Student: The target is sirohydrochlorin cobaltochelatase from Saccharolobus islandicus: MLGVLLVLHGSKIPEWKDVGIKYAEYLSRYFNLVEFGFLEFNKPTLSEALSNLLAKGANKIVVVPLLFATGTHFKRDIPRLLGIDGDEKKIQYMGKEIEIIIADPLGFDEKIGEVLVKRVNETYNKNY

The starting antibody Fv, numbered sequentially along each chain, is: VH: EVTLKESGPALVKPTQTLTLTCTFSGFSLATQPIKVGWIRQPPGKALEWLANIYSNDDKYYNPSLKNRLTISKDTSKNQVVLTMTNMDPVDTATYYCARKLITSFAVWGQGTMVTVSS VL: DIQMTQSPSSLSASVGDRVTITCLASEDVASYLAWYQQKPGKAPKLLIYAADTLQSGVPSRFSGSGSGTDYTLTISSLQPEDFATYYCQQLYNLPYTFGGGTKVEIK

A model of the two together, with the target as the first chain:
């Protein structure tokens, strides 16, 4: 059973948590088992969210970083917080064998570019 | 805007089967995945979760009631249906449907009161 | 099942008071914790999700805090429209259990 784990950076600023959770809710419209976890500042942690996915019967996990590019969080923090080697796909967790794959970060995507264009147009139209 | 509305009988006799329908507006079950749950509340008492149905037809039931509950969806009618067998006066409650999110039930119907009495 | 113990079961307060309601889970629920307000004859209304995140349109006098097994709803300055019953709910593991409720009444 597929489980999706959305990785959020976290923030001391409450509205950033809300925005991140809204992206997890968007994913939950398309995938049955979706959880979210934070790298810093907020709960749940990545390991807590992973545990919840496993308790719900997920055994194939896709970890999706809400990050634009590879960096310290992608290369170091996500694998460390999940207790995996960056290349390891199969691990043991509470006597169960699970597969975990970390998806690429967002990178460049035309759909993201479309949102940027929309923001420019909306702001221009309201102010000029 | 997504809204939910419960419908069903106001009165049910003991041993009968209750059928409740949750109808969605502003959202299409045929085209958009959502998670829907049923919750009940006996008069003056706490809320009790009953069941969830997910867009892929996965179903989850409260273990204390799972042999009495059946949840289903009818995407052509934009509805979710809960069936509860062998009704008893202790099942008298207001029954709600609600949209389930990851950490909450965010959008609730108005509720429908069901009285179980001879 | 995860039991949610909510306290107090009722309280009396005056407009302007700071009100604190607690919710104790029998197991760690990892901040998968929601708070609802319910007025007589109405459906519950979501106030707080993910333990501490305010739902859109909810007044800022409401706040949530806590982690693990211990969670708190705070109303910083009670208003006349806040006299209601409040419920917590865990959504960490099935069945998704609710607290017993806290009725906030006019003193």
């Amino acid at each position: 059973m597929l489980g999706v784990l959305l990785v959020l950076h976290g923030s001391k600023i409450p509205e950033w948590k809300d925005v991140g959770i809204k992206y997890a809710e968007y994913l939950s419209r398309y995938f049955n088992l979706v959880e979210f976890g934070f790298l810093e500042f907020n709960k749940p942690t990545l390991s807590e969210a992973l545990s919840n996915l496993l308790a719900k019967g997920a055994n194939k996990i896709v970890v999706v970083p809400l990050l634009f590019a590879t960096g310290t969080h992608f290369k170091r923090d996500i694998p460390r917080l999940l207790g995996i080697d960056g290349d390891e796909k199969k691990i043991q967790y509470m006597g169960k064998e699970i597969e975990i794959i970390i998806a690429d970060p967002l990178g460049f995507d035309e759909k993201i570019g479309e949102v940027l264009v929309k923001r420019v147009n909306e702001t221009y139209n309201k102010n000029y | 805007e997504v809204t939910l509305k419960e419908s069903g009988p106001a009165l049910v006799k003991p041993t009968q089967t209750l059928t409740l329908t949750c109808t969605f507006s502003g959202f299409s079950l045929a085209t958009q995945p959502i998670k829907v749950g049923w919750i009940r509340q006996p008069p003056g008492k706490a809320l009790e979760w009953l069941a969830n149905i997910y867009s892929n037809d996965d179903k989850y039931y409260n273990p204390s009631l799972k042999n009495r509950l059946t949840i289903s969806k009818d995407t052509s009618k934009n509805q979710v249906v809960l069936t509860m067998t062998n009704m008893d006066p202790v099942d008298t409650a207001t029954y709600y449907c609600a949209r389930k999110l990851i950490t909450s039930f965010a959008v609730w119907g108005q509720g429908t009161m069901v009285t179980v009495s001879s | 099942d995860i039991q949610m113990t909510q306290s107090p079961s009722s309280l009396s307060a005056s407009v302007g008071d700071r009100v604190t309601i607690t919710c104790l889970a029998s197991e760690d629920v990892a901040s998968y914790l929601a708070w609802y307000q319910q007025k007589p004859g109405k459906a519950p209304k979501l106030l707080i999700y993910a333990a501490d995140t305010l739902q859109s349109g909810v007044p800022s006098r409401f706040s949530g805090s806590g982690s693990g097994t211990d969670y708190t709803l705070t109303i910083s300055s009670l208003q006349p429209e806040d006299f209601a019953t409040y419920y917590c709910q865990q959504l960490y593991n099935l069945p998704y259990t609710f607290g017993g409720g806290t009725k906030v009444e006019i003193k």

Every structure and binding outcome here comes from computation rather than experiment.

If the starting design acquires heavy N56H, which way does binding move?

Tutor: Upward, the predictions say. The start has no reliable pose, whereas this variant settles with its CDR-H2 histidine against target N32. The ring may offer a better packing surface, though there are no earlier contacts to compare. This becomes the current lead.

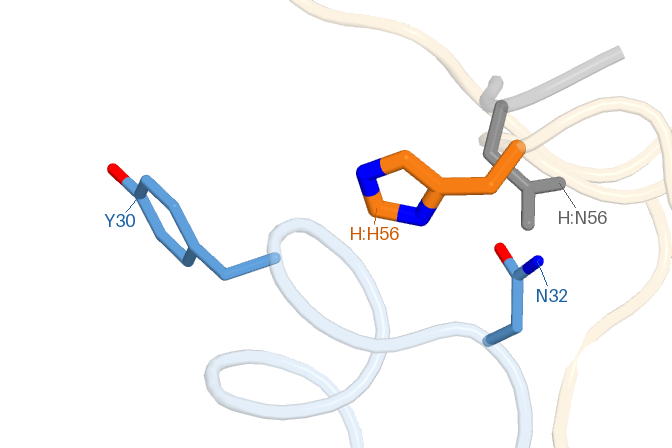
Heavy N56H is shown with the old side chain gray, the new one orange, and target Y30 and N32 blue. Throughout, dashed lines are the polar contacts of just the one model drawn; some don't hold up in repeat predictions, and the text doesn't count them.

Student: What verdict would you give light Y92Q?

Tutor: Unfavourable; predicted binding goes down. This CDR-L3 tyrosine hydrogen-bonds to the backbone of target E48 and rests on target N52. With glutamine the pose is uncertain, so tyrosine stays.

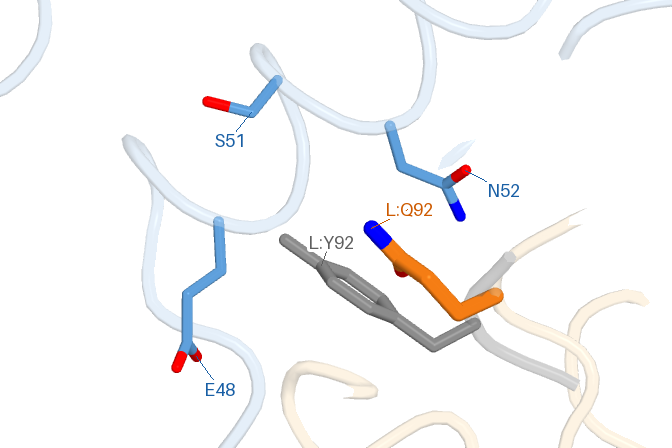
Light Y92Q is shown with target E48, S51 and N52.

Student: Would skipping heavy T103L mean missing a better binder?

Tutor: No, predicted binding declines sharply. The CDR-H3 threonine lies against target F36, and leucine leaves no convincing pose. Perhaps the site lacks room for a longer side chain.

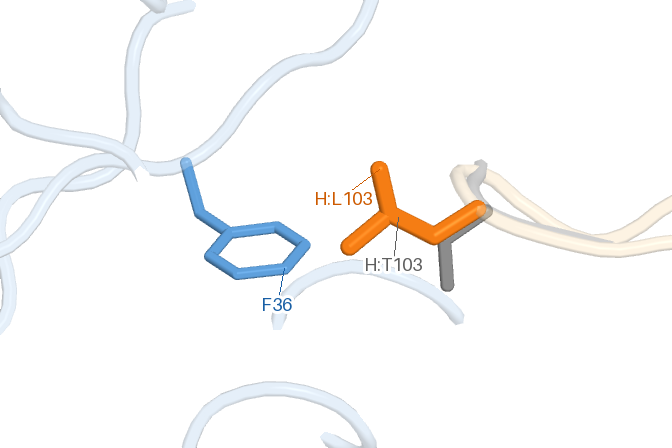
Heavy T103L appears beside target F36.

Student: Would you expect heavy D58L to loosen or tighten the hold?

Tutor: It tightens the modelled hold greatly. The CDR-H2 aspartate touches and hydrogen-bonds to target N32, while leucine spreads across target M1, N32 and L33. Methionine and leucine probably favor a nonpolar neighbour over a charged one. Heavy Y60 also gains contact with target K56, although heavy K35 loses its bond to the target N32 backbone. The change joins the current lead.

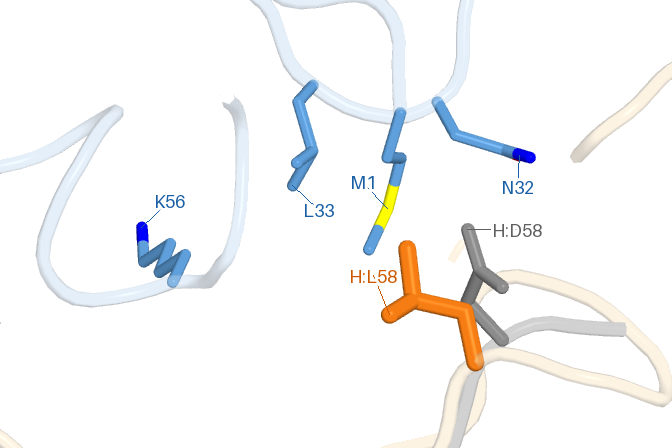
Heavy D58L is shown with target M1, N32, L33 and K56.

Student: Might you tell me whether heavy Y54H makes a weaker or stronger binder?

Tutor: Just an equivalent one, by prediction. In CDR-H2, tyrosine's packing against target N32 and L33 gives way to a hydrogen bond to that asparagine's backbone. With other contacts shifting too, gains and losses seem to cancel, and tyrosine stays.

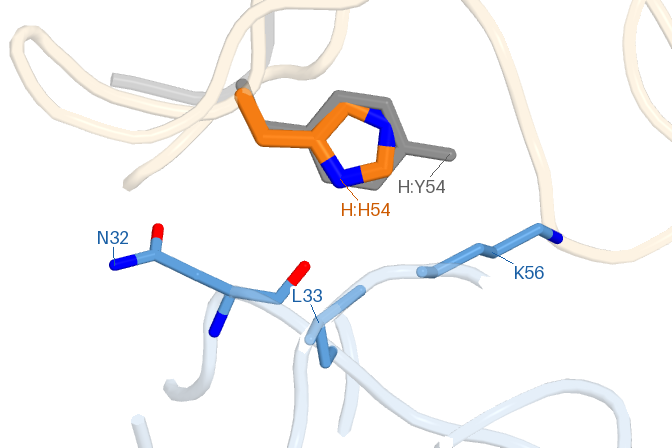
Heavy Y54H appears with target N32, L33 and K56.

Student: Does heavy L101I enhance binding?

Tutor: No, it reduces predicted binding. Both side chains touch target E25 from CDR-H3, so that contact doesn't explain it. Isoleucine's branching near the backbone may shift the loop: heavy R99 approaches the similarly positive target R29, and contacts with target Y30 and D18 are lost.

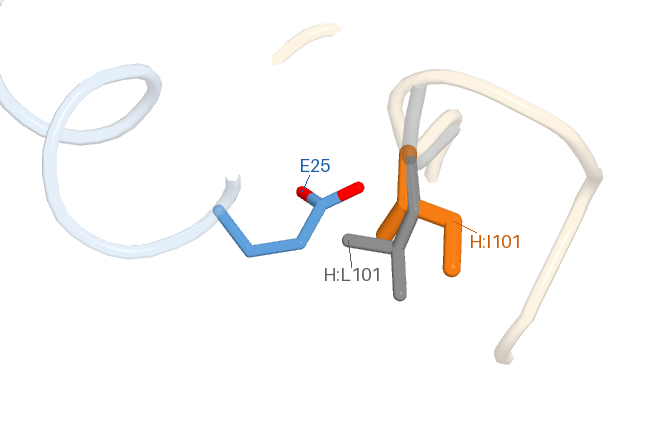
Heavy L101I is shown beside target E25.

Student: Suppose the current lead acquires heavy P33V. Where does binding go?

Tutor: Slightly upward, in the model. The CDR-H1 proline leans on target R29 and Y30, whereas valine makes a backbone-to-backbone hydrogen bond with that arginine. Valine has the backbone NH that proline lacks, which may help. Heavy Q32 takes over the packing, and heavy K35 gains a bond to target S28. The change is carried forward.

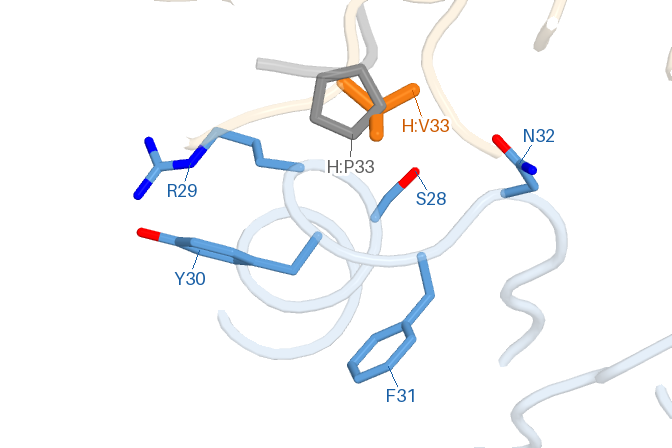
Heavy P33V appears with target S28, R29, Y30, F31 and N32.

Student: What is your verdict on the reversal, heavy H56N?

Tutor: Unfavourable; computed binding drops. Histidine has no persistent target contact in the current lead, while asparagine touches target N32 and bonds to it through its own backbone. Heavy Q32 and K35 lose contacts as heavy V33 gains some. Histidine stays, though the contacts don't clearly explain its advantage.

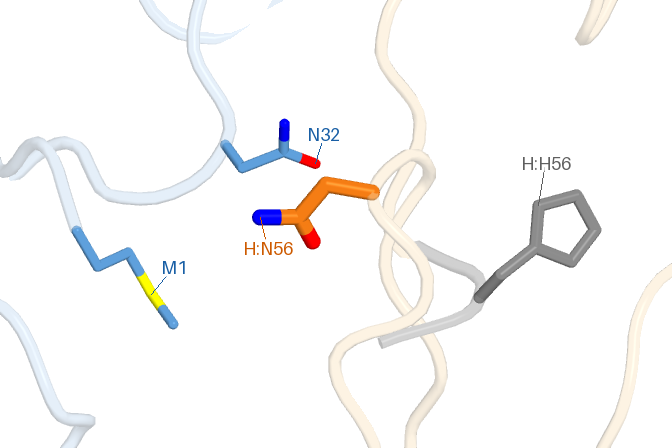
Heavy H56N is shown with target M1 and N32, the old binder laid onto the new pose.

Student: If I leave light A30S off the panel, do I miss a better binder?

Tutor: No, expected binding slips slightly. The CDR-L1 alanine touches target E48, and serine keeps that contact while adding a hydrogen bond. That bond may not repay the cost of taking water away from the polar groups.

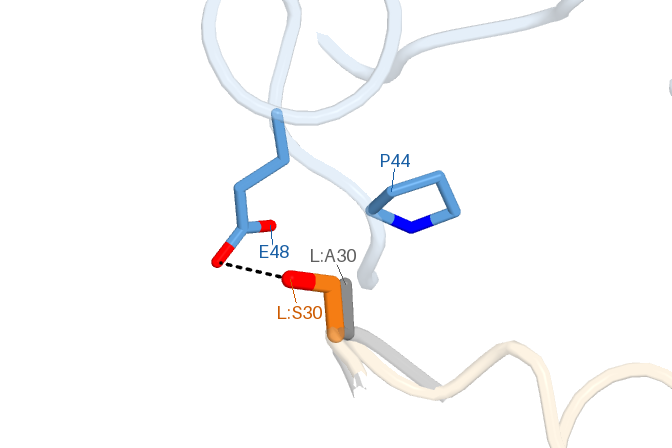
Light A30S appears with target P44 and E48.

Student: Would heavy L101G alter the hold?

Tutor: No, the predicted hold is about the same, so leucine stays. Glycine gives up most of the contact with target E25, while heavy V33 and S55 gain contacts and heavy Q32 and L58 lose some. Taken with the isoleucine trial, this suggests that loop shape matters more here than side-chain packing.

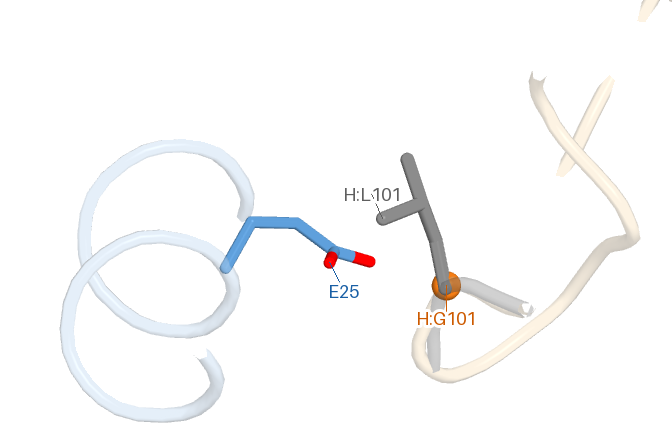
Heavy L101G is shown beside target E25.

Student: I wonder whether light A50W makes the binder stronger or weaker.

Tutor: Weaker, by prediction. This CDR-L2 alanine bonds through its backbone to target K17. Tryptophan reaches target K17, I21, F36, F38 and K43, bonding to the backbone of the last. However, heavy K35 loses a bond to target S28, and light S31 leaves target K43. The bulky ring may disturb the wider fit.

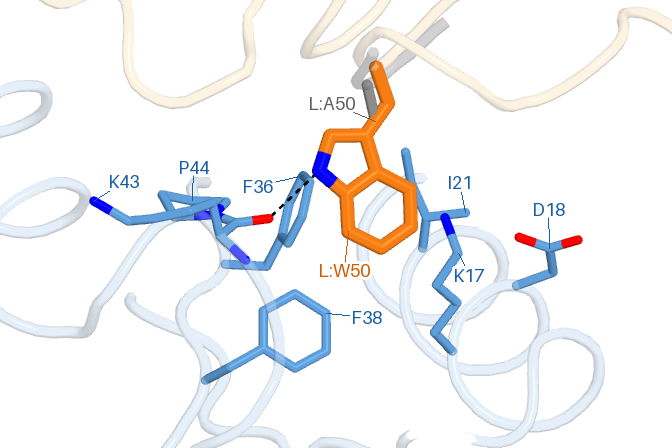
Light A50W appears with target K17, D18, I21, F36, F38, K43 and P44.

Student: Does the light Y49E variant enhance binding?

Tutor: No, modelled binding falls steeply. This framework tyrosine hydrogen-bonds to target D18 and covers target I21, and with glutamate no dependable pose emerges. Losing the ring and putting a negative charge near an aspartate are both plausible causes.

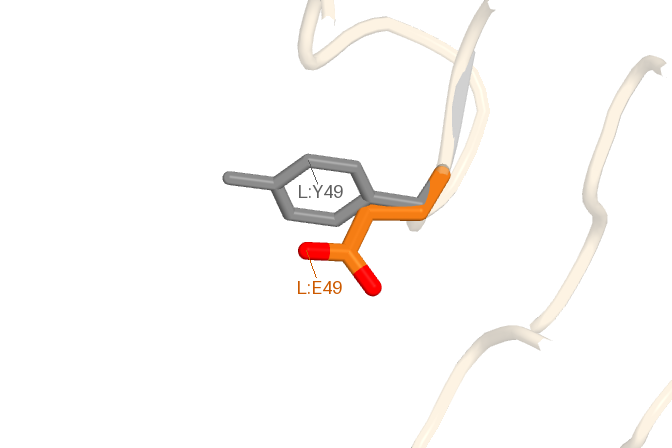
Light Y49E is shown with the old binder laid onto the new pose and no target residue drawn.

Student: If the current lead takes on light Y92N, which way does binding move?

Tutor: Probably nowhere; the prediction is flat, and tyrosine stays. Its packing against target E48 and N52 and its bond to the former give way to hydrogen bonds with the latter. Since glutamine fares worse in an earlier lead, the shorter amide may be better placed to compensate.

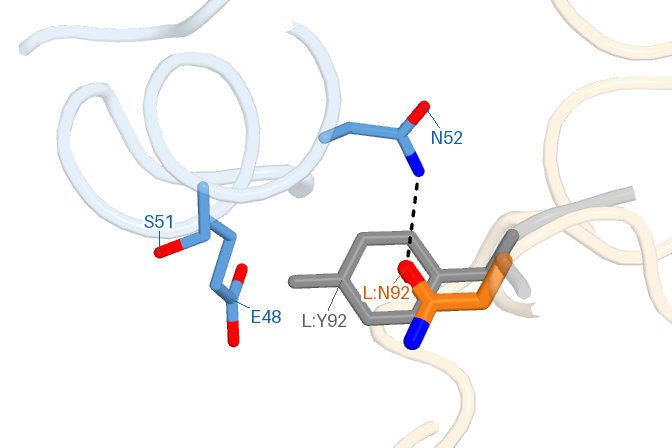
Light Y92N appears with target E48, S51 and N52.

Student: How would you judge heavy Y60F?

Tutor: Neutral; computed binding is level, and the change isn't kept. Phenylalanine preserves this CDR-H2 ring's packing against target K56 but loses the hydrogen bond to its backbone, so the hydroxyl seems dispensable.

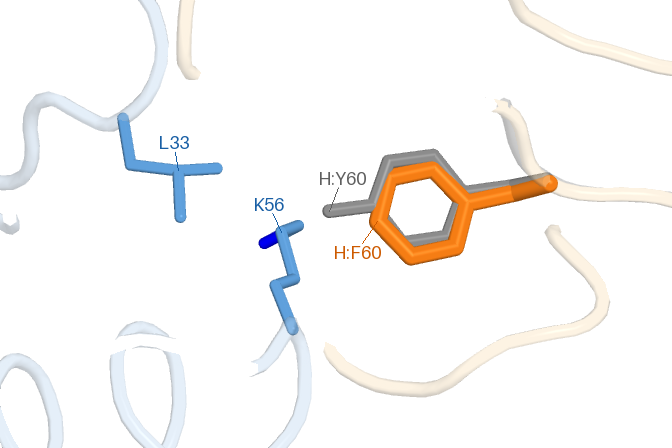
Heavy Y60F is shown with target L33 and K56.

Student: Would passing over light Y96E cost me a better binder?

Tutor: No, it is predicted to bind about the same. The CDR-L3 tyrosine only grazes target K56, and glutamate makes no lasting contact, so there is probably little to lose. Elsewhere, heavy V33 picks up contacts that heavy Q32 and Y54 give up.

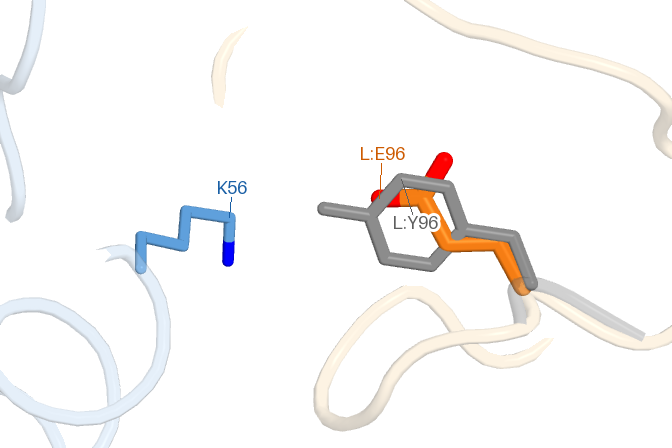
Light Y96E appears with target K56.

Student: Would you expect heavy I102T to tighten or loosen the hold?

Tutor: It loosens the predicted hold. This CDR-H3 isoleucine nestles among target A24, E25, S28, V34 and F36. Threonine keeps the backbone bond to target E25 and adds bonds to target S28 and the V34 backbone, but packs only against the phenylalanine. Polar bonds apparently cannot replace the nonpolar bulk.

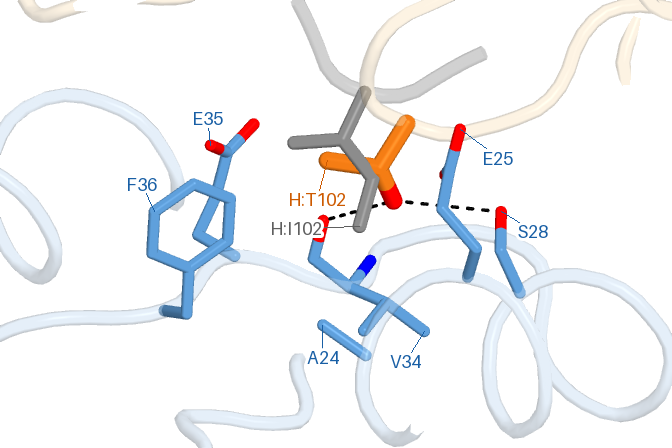
Heavy I102T is shown with target A24, E25, S28, V34, E35 and F36.

Student: Could you tell me whether heavy Y60D gives a weaker or stronger binder?

Tutor: A weaker one, in the model. Aspartate forms a salt bridge with target K56 in place of tyrosine's packing and hydrogen bond, and heavy Y54 comes away from target N32 and L33. As phenylalanine is tolerated, the ring seems worth more than the charge pair.

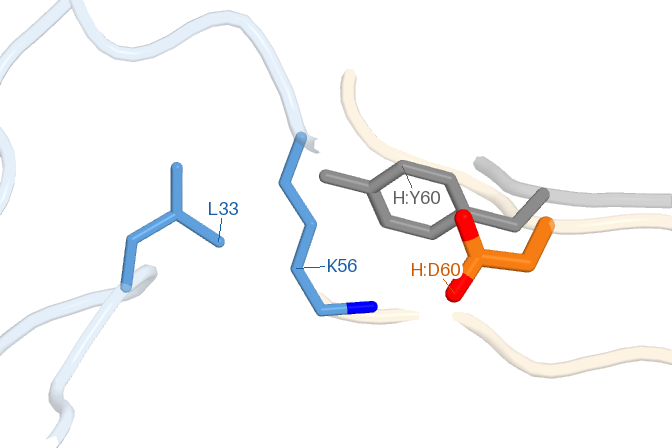
Heavy Y60D appears with target L33 and K56.

Student: Which design ranks best overall?

Tutor: The one carrying heavy P33V/N56H/D58L, predicted to bind far better than the start: VH: EVTLKESGPALVKPTQTLTLTCTFSGFSLATQVIKVGWIRQPPGKALEWLANIYSHDLKYYNPSLKNRLTISKDTSKNQVVLTMTNMDPVDTATYYCARKLITSFAVWGQGTMVTVSS VL: DIQMTQSPSSLSASVGDRVTITCLASEDVASYLAWYQQKPGKAPKLLIYAADTLQSGVPSRFSGSGSGTDYTLTISSLQPEDFATYYCQQLYNLPYTFGGGTKVEIK

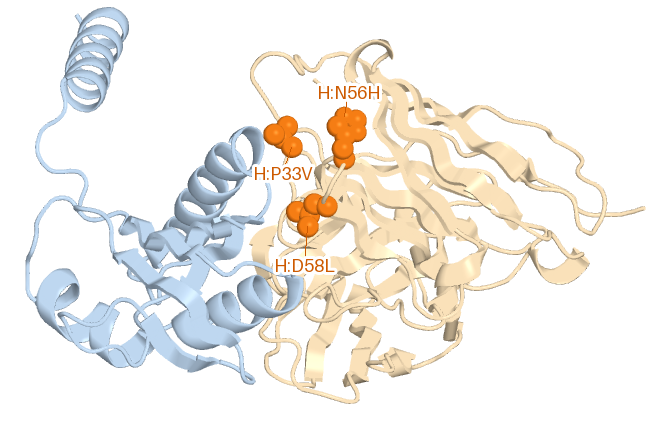
The whole final complex shows the target pale blue, the binder pale orange, and the side chains that differ from the start as orange spheres.

Student: So what does this target want from a binder?

Tutor: The predictions favor well-fitted packing: a nonpolar side chain at heavy 58 against target M1 and L33, isoleucine at heavy 102 between the target's helix and strand, and compact threonine at heavy 103 against target F36. They favor an aromatic ring at heavy 60 along target K56, and tyrosine at light 49 by target D18 and I21. Light 92 accepts tyrosine or asparagine near target N52. Histidine is preferred at heavy 56, for unclear reasons, and valine slightly at heavy 33.

They argue against acidic side chains at heavy 58, heavy 60 and light 49, and against tryptophan at light 50, leucine at heavy 103, isoleucine at heavy 101 and glutamine at light 92. In these models, trading snug packing for an extra hydrogen bond or salt bridge generally brings no gain.